Shaping a nanobody against an AbiEii/AbiGii toxin family protein

The surface this nanobody covers combines helices near the target's N-terminus, a strand from later in the chain and the C-terminal tail. The target is a gammaproteobacterial nucleotidyl transferase of the AbiEii/AbiGii toxin family. Every structure and binding effect described here is computed, not measured.

Target sequence: MPTDFLSLFVTLNSSGSRYVVVGGLALVMHGIDRLTADVDLIVDLAPEASRAAVQALTTAGFRPLAPVDPLEFSNATVRRAWRTARHMEVFSFWDPDNRRPTVDLFLESPVPFDELWRDAALVELGDVSVRVASIAHLIRLKEIAGRPQDLQDIERLRTLPASSPP

Starting nanobody: QVQLQESGGGLVQAGGSLRLSCAVSGSISSFLVLGWYRQAPGKQREFVASIFFNGSTAYRDSVKGRFTISRDNAKNTVYLQMNSLKPEDTAVYYCNARRTLVVNAPEEYNYWGQGTQVTVSS

Numbering runs sequentially along each chain, without an antibody scheme. Replacements are always in the binder, and the residues they touch are the target's. Each trial is compared with the incumbent, the best design so far.

The first trial is F52L/T100V/V102T. In CDR2, Phe52 rests on target Leu125; in CDR3, Thr100 hydrogen-bonds to the Met29 backbone and Val102 lies against His30 and Ala121. Do these replacements help or hurt? They hurt predicted binding badly, and no reliable pose emerges. Valine lacks threonine's hydroxyl at 100, while 102 turns polar, and either change could be costly.

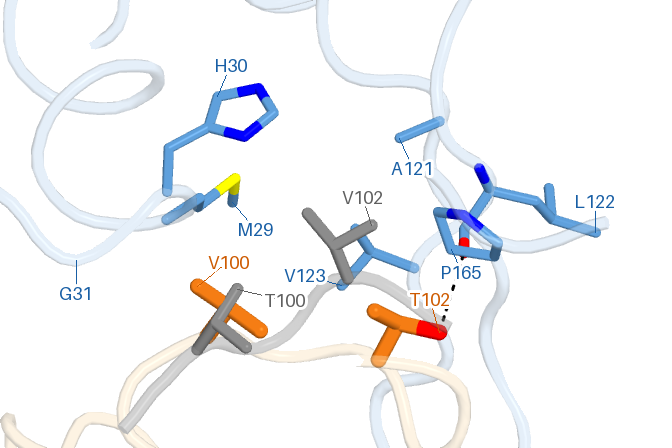
V102T and T100V near target Met29, His30 and Ala121, with old side chains gray, new ones orange and target residues blue. Each close-up shows one of several predicted models, with close polar atoms joined by dashes; the text follows the consensus of the predictions, so the two can differ.

In T57I/V103I, Thr57 grazes target Leu6, while Val103 pairs backbones with Leu122 and leans on it and Glu124. Would the binder hold on more firmly? Yes, far more firmly, the prediction says, and this becomes the incumbent. Both isoleucines keep the old contacts, but binder Phe52 now reaches Leu6, and Asn54 and Ser56 bond to the backbones of Pro2 and Thr3. CDR2 may be settling better against the target's N-terminus.

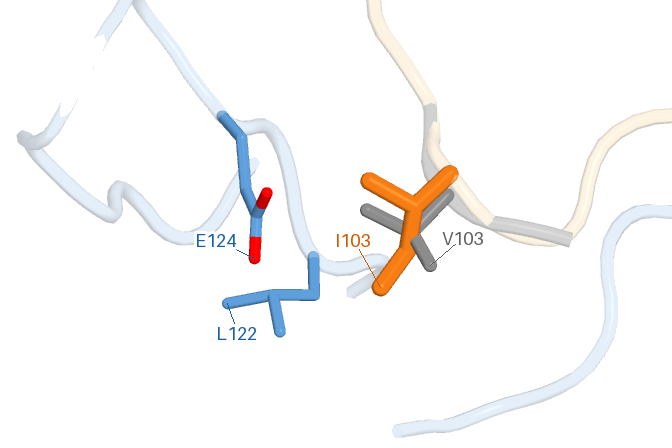
V103I beside target Leu122 and Glu124.

S56Q/T100S alters two hydroxyl-bearing residues. Ser56 bonds to target Thr3 and touches Phe5; Thr100 bonds to Met29 and touches His30. What happens to binding? It likely stays put, and the incumbent remains. Gln56 hydrogen-bonds to Asp4 and the backbones of Phe5 and Leu6, and binder Phe53 gains Phe5 and Leu25. Ser100 keeps its bond but loses His30, so gains and losses may cancel.

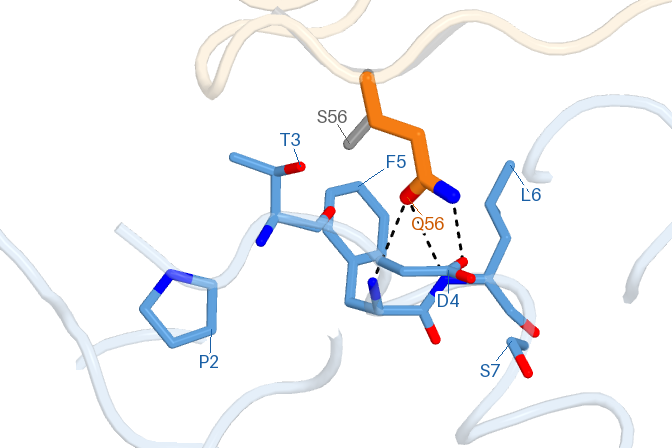
S56Q beside target Thr3, Asp4, Phe5 and Leu6.

L32V/S56Q/Y109M changes Ser56 again, along with CDR1's Leu32, on target Val28 and Met29, and CDR3's Tyr109, on Pro161. How would you characterise the outcome? Predicted binding improves, giving a new incumbent. Val32 only brushes Val28, Met109 keeps Pro161, and the Gln56 bonds return. Glutamine's long reach and amide plausibly suit this exposed backbone, though the other replacements may supply the gain.

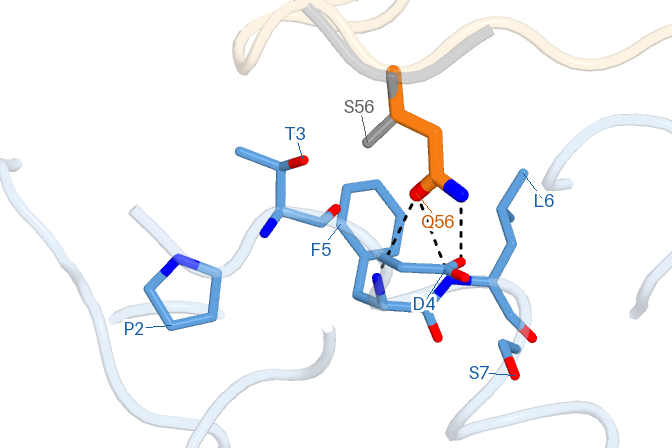
S56Q near target Asp4, Phe5 and Leu6.

Next comes L101F/V102S/E108M. Leu101 pairs backbones with target Met29 and Glu124 and nestles among Met29, Val123 and Leu125. Val102 covers His30 and Ala121, and Glu108 touches Pro161. Is this a stronger or a weaker candidate? Much weaker, the prediction suggests, with no dependable pose. A rigid ring may crowd position 101, and serine offers little nonpolar surface at 102.

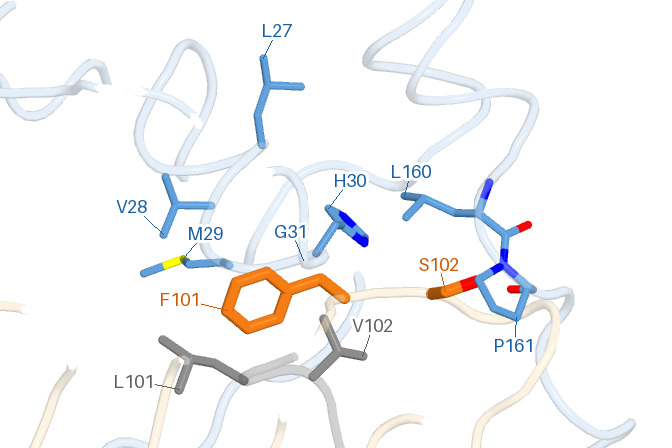
L101F and V102S laid onto the earlier design's pose, near target Met29, His30 and Pro161.

R98G/L101A/I103V shrinks three CDR3 side chains: Arg98, which skims target Glu124, Leu101 among its hydrophobic partners, and Ile103 on Leu122 and Glu124. Is the binder improved? It appears so in the model, and the variant takes over. Gly98 makes no lasting contact, Ala101 keeps the Met29 bond and touches Val123, and Val103 retains its pairing. Leucine's bulk at 101 therefore seems dispensable.

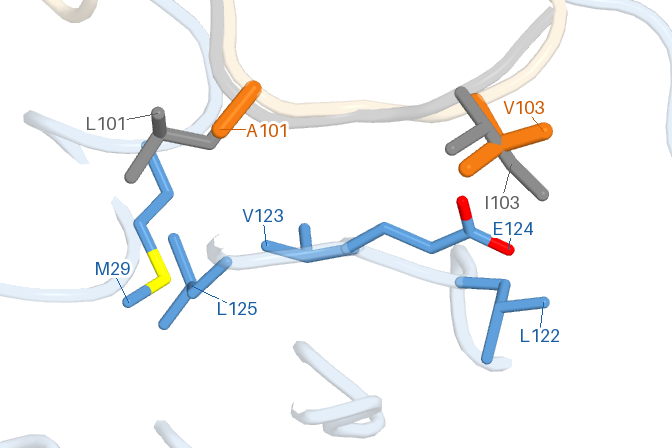
L101A and I103V near target Met29, Leu122, Val123 and Glu124.

In V33L/F52I/A101G, Val33 has no stable partner, Phe52 covers target Leu6 and Leu125, and Ala101 meets Met29 and Val123. Does this help or hurt? It helps predicted binding, and all three replacements carry forward. Leu33 brushes Glu124 and Leu125, Ile52 keeps both leucines, and binder Phe53 gains Leu125. Gly101 bonds to the backbones of both Met29 and Glu124, perhaps because glycine lets the loop lie closer.

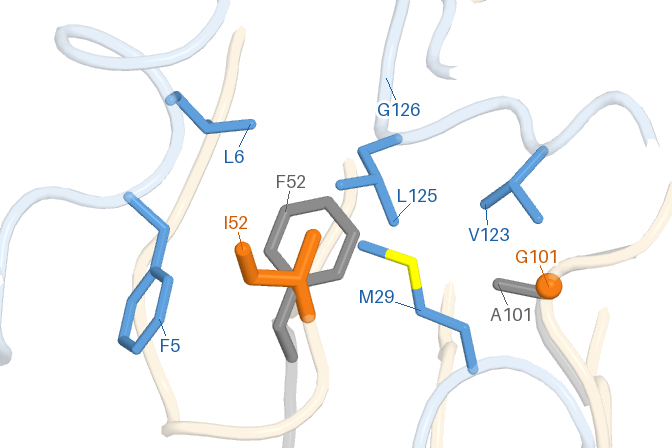
A101G and F52I near target Leu6, Met29, Val123 and Leu125.

L33M/F53H/P106G replaces the lightly engaged Leu33; Phe53, set among target Phe5, Leu25, Val28 and Leu125; and Pro106, against tail residues Pro161 to Ser163. Would the grip be firmer? No, the predicted grip is far looser, without a trustworthy pose. Polar histidine probably suits that oily patch poorly, and glycine may slacken CDR3.

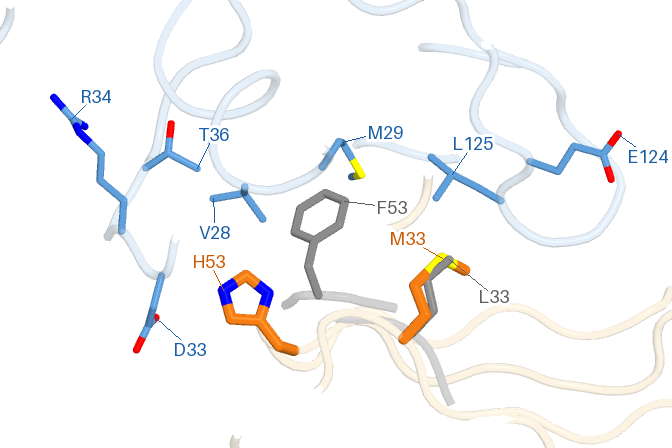
F53H and L33M near target Val28, Met29, Glu124 and Leu125.

I57T/V102T/N104T introduces three threonines. Ile57 and Asn104 merely graze target Leu6 and Ser164, while Val102 sits on His30 and Ala121. What happens to binding? It likely falls steeply, and the binder docks differently. Thr57 bonds to Thr3, but Thr102 and Thr104 find no steady partner. Threonine matches valine's shape, so its polarity at 102 is a suspect.

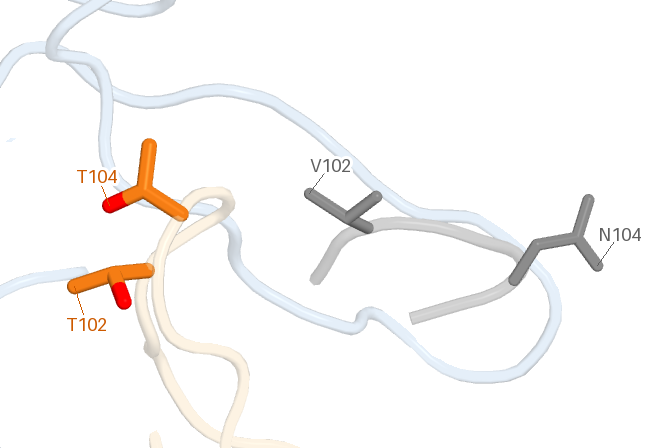
V102T and N104T, with the old binder laid onto the new pose and no target residue near enough to draw.

In N54M/R99N/G101H, Asn54 bonds to the target's Thr3 backbone and touches Phe5, Arg99 skims His30 and Gly31, and Gly101 bridges Met29 and Glu124. What is the outcome for binding? It is predicted to be impaired, so the incumbent stays. Met54 touches Phe5 and Thr36 but loses the bond, and Asn99 changes little. His101 lies against Met29, Val123 and Leu125 but gives up the Glu124 bond. The added packing apparently fails to repay the lost hydrogen bonds.

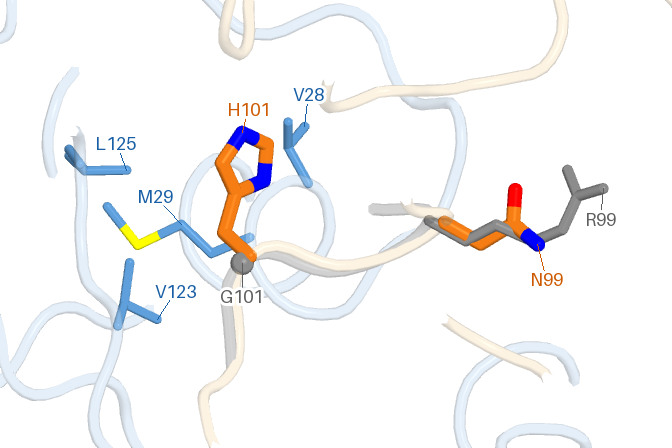
G101H and R99N near target Val28, Met29, Val123 and Leu125.

V32L/R99Y/G101N enlarges the bridging Gly101 and changes two fringe residues, Val32 near target Val28 and Arg99 near His30. Is the candidate stronger or weaker? Far weaker, by prediction. Leu32 and Tyr99 hold no contact, and Asn101 only brushes Leu122, losing both backbone bonds. An amide may be unwelcome among the nonpolar side chains around 101.

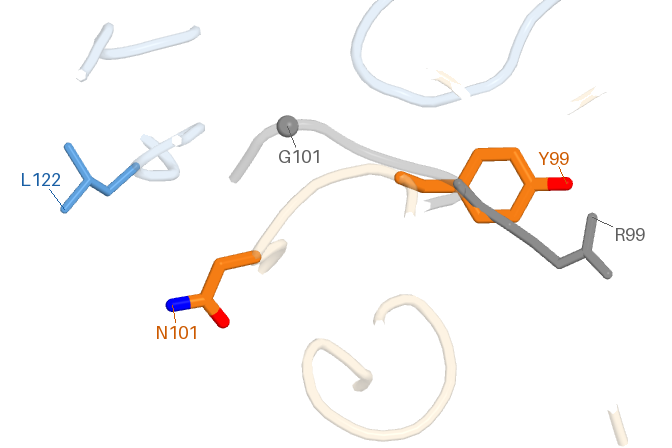
G101N and R99Y with the old binder laid onto the new pose, near target Leu122.

V102I/A105N modifies Val102, on target His30 and Ala121, and Ala105, just within reach of Ser163. Is the binder improved? It appears not; predicted binding worsens sharply. Ile102 keeps both partners, while Asn105 has none and binder Glu108 leaves Pro161. These modest contact changes do not explain so large a drop.

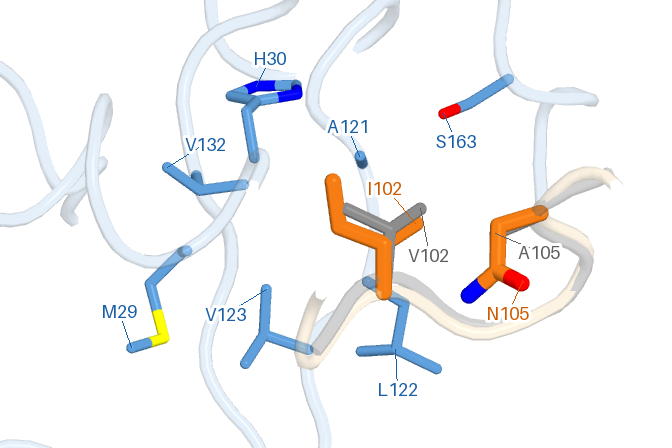
V102I and A105N near target His30, Ala121 and Ser163.

In S50T/V102T/V103P, Ser50 skims target Gly126, Val102 covers His30 and Ala121, and Val103 pairs with Leu122. Do the replacements help or hurt? They hurt predicted binding greatly, and the pose shifts. Thr50 grazes Leu6, while Thr102 and Pro103 disengage. Proline has no backbone NH, which probably disrupts pairing with the strand, though V102T may share the blame.

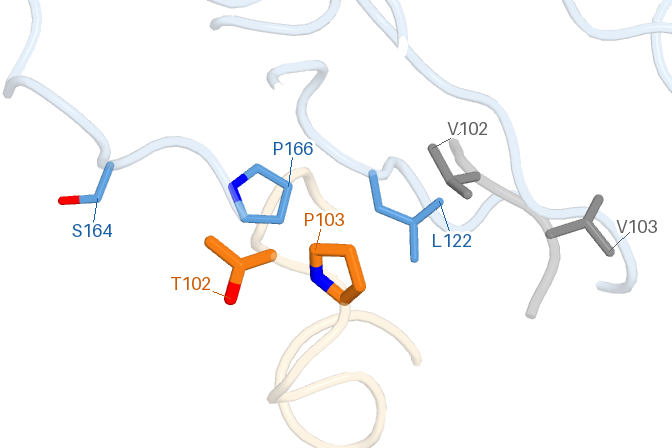
V103P and V102T with the old binder laid onto the new pose, near target Leu122, Ser164 and Pro166.

F53Y/N54G/G101L alters Phe53 in its hydrophobic patch, Asn54 at target Thr3 and Phe5, and Gly101 between Met29 and Glu124. Would the binder hold more firmly? No, much less firmly in the model. Tyr53 bonds to the backbones of Arg34 and Thr36 but leaves Leu125. Gly54 loses contact, Leu101 trades the Glu124 bond for packing, and binder Asp61 nears the like-charged Asp127. Earlier incumbents carried Leu101, so the CDR2 changes may matter more.

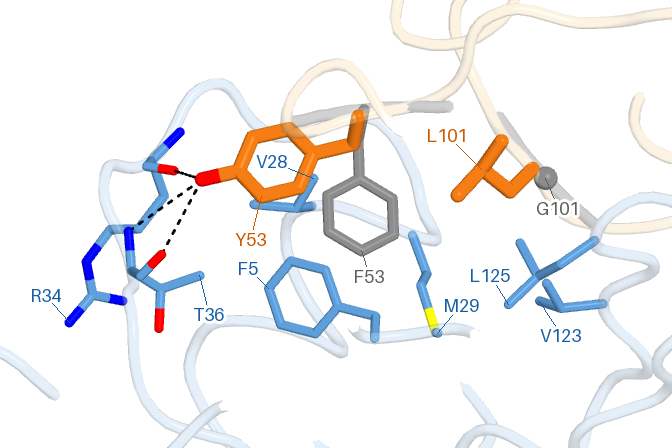
F53Y and G101L near target Phe5, Met29, Arg34, Thr36 and Leu125.

I52L/G101N/V102K replaces Ile52, on target Leu6 and Leu125, the bridging Gly101, and Val102, on His30 and Ala121. What happens to binding? It likely plunges, with no convincing pose. Asparagine and a long, charged lysine probably fit poorly where compact residues sat.

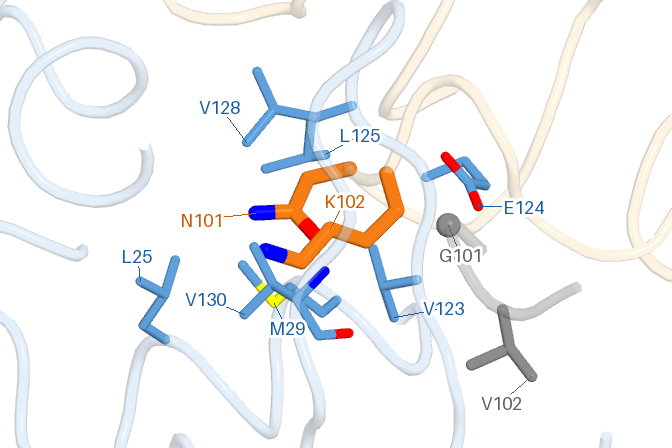
V102K and G101N laid onto the earlier design's pose, near target Met29, Val123 and Leu125.

In L33I/N54D/G101R, Leu33 brushes target Glu124 and Leu125, Asn54 bonds to Thr3, and Gly101 bonds to Met29 and Glu124. How does binding fare? It is predicted to be severely impaired, and no pose is reliable. Aspartate lacks asparagine's side-chain hydrogen-bond donor, and arginine may force charge into a nonpolar site.

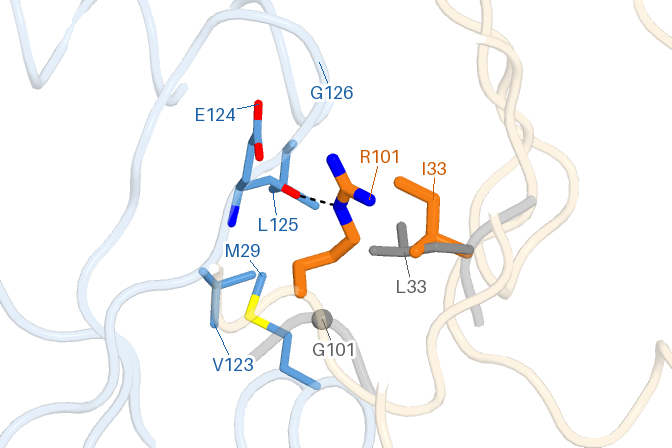
G101R and L33I near target Met29, Val123, Glu124 and Leu125.

The best design overall comes from the V33L/F52I/A101G trial. It differs from the start by L32V/V33L/F52I/S56Q/T57I/R98G/L101G/Y109M and is predicted to bind far better, with a confidently modelled interface.

Final nanobody: QVQLQESGGGLVQAGGSLRLSCAVSGSISSFVLLGWYRQAPGKQREFVASIIFNGQIAYRDSVKGRFTISRDNAKNTVYLQMNSLKPEDTAVYYCNAGRTGVVNAPEEMNYWGQGTQVTVSS

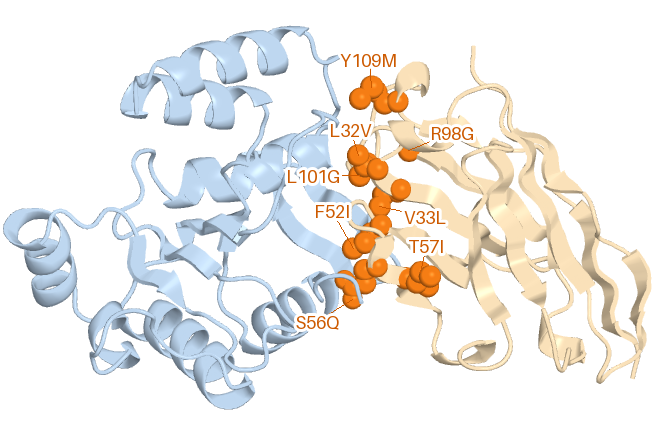
The whole final complex, with the target pale blue, the binder pale orange and side chains that differ from the start as orange spheres.

No replacement was tested alone, so individual preferences remain inferences. In CDR3, the predictions favor Thr100 against target Met29 and His30, a tiny residue at 101 whose backbone bridges Met29 and Glu124, valine at 102 over His30 and Ala121, and valine or isoleucine at 103 paired with Leu122. In CDR2, they favor hydrophobic Ile52 and Phe53 on the patch around target Phe5, Leu6, Val28 and Leu125, with the amides of Asn54 and Gln56 bonding to the N-terminal segment. At the edges, binder Phe47 covers Gly126 and Asp127, while Pro106, Glu108 and Met109 meet Pro161.

The predictions argue against large or polar residues at 101, more polar rings at 53, losing Asn54 and proline at 103. They also favor leaving Val102 alone, since every variant that changes it fares far worse.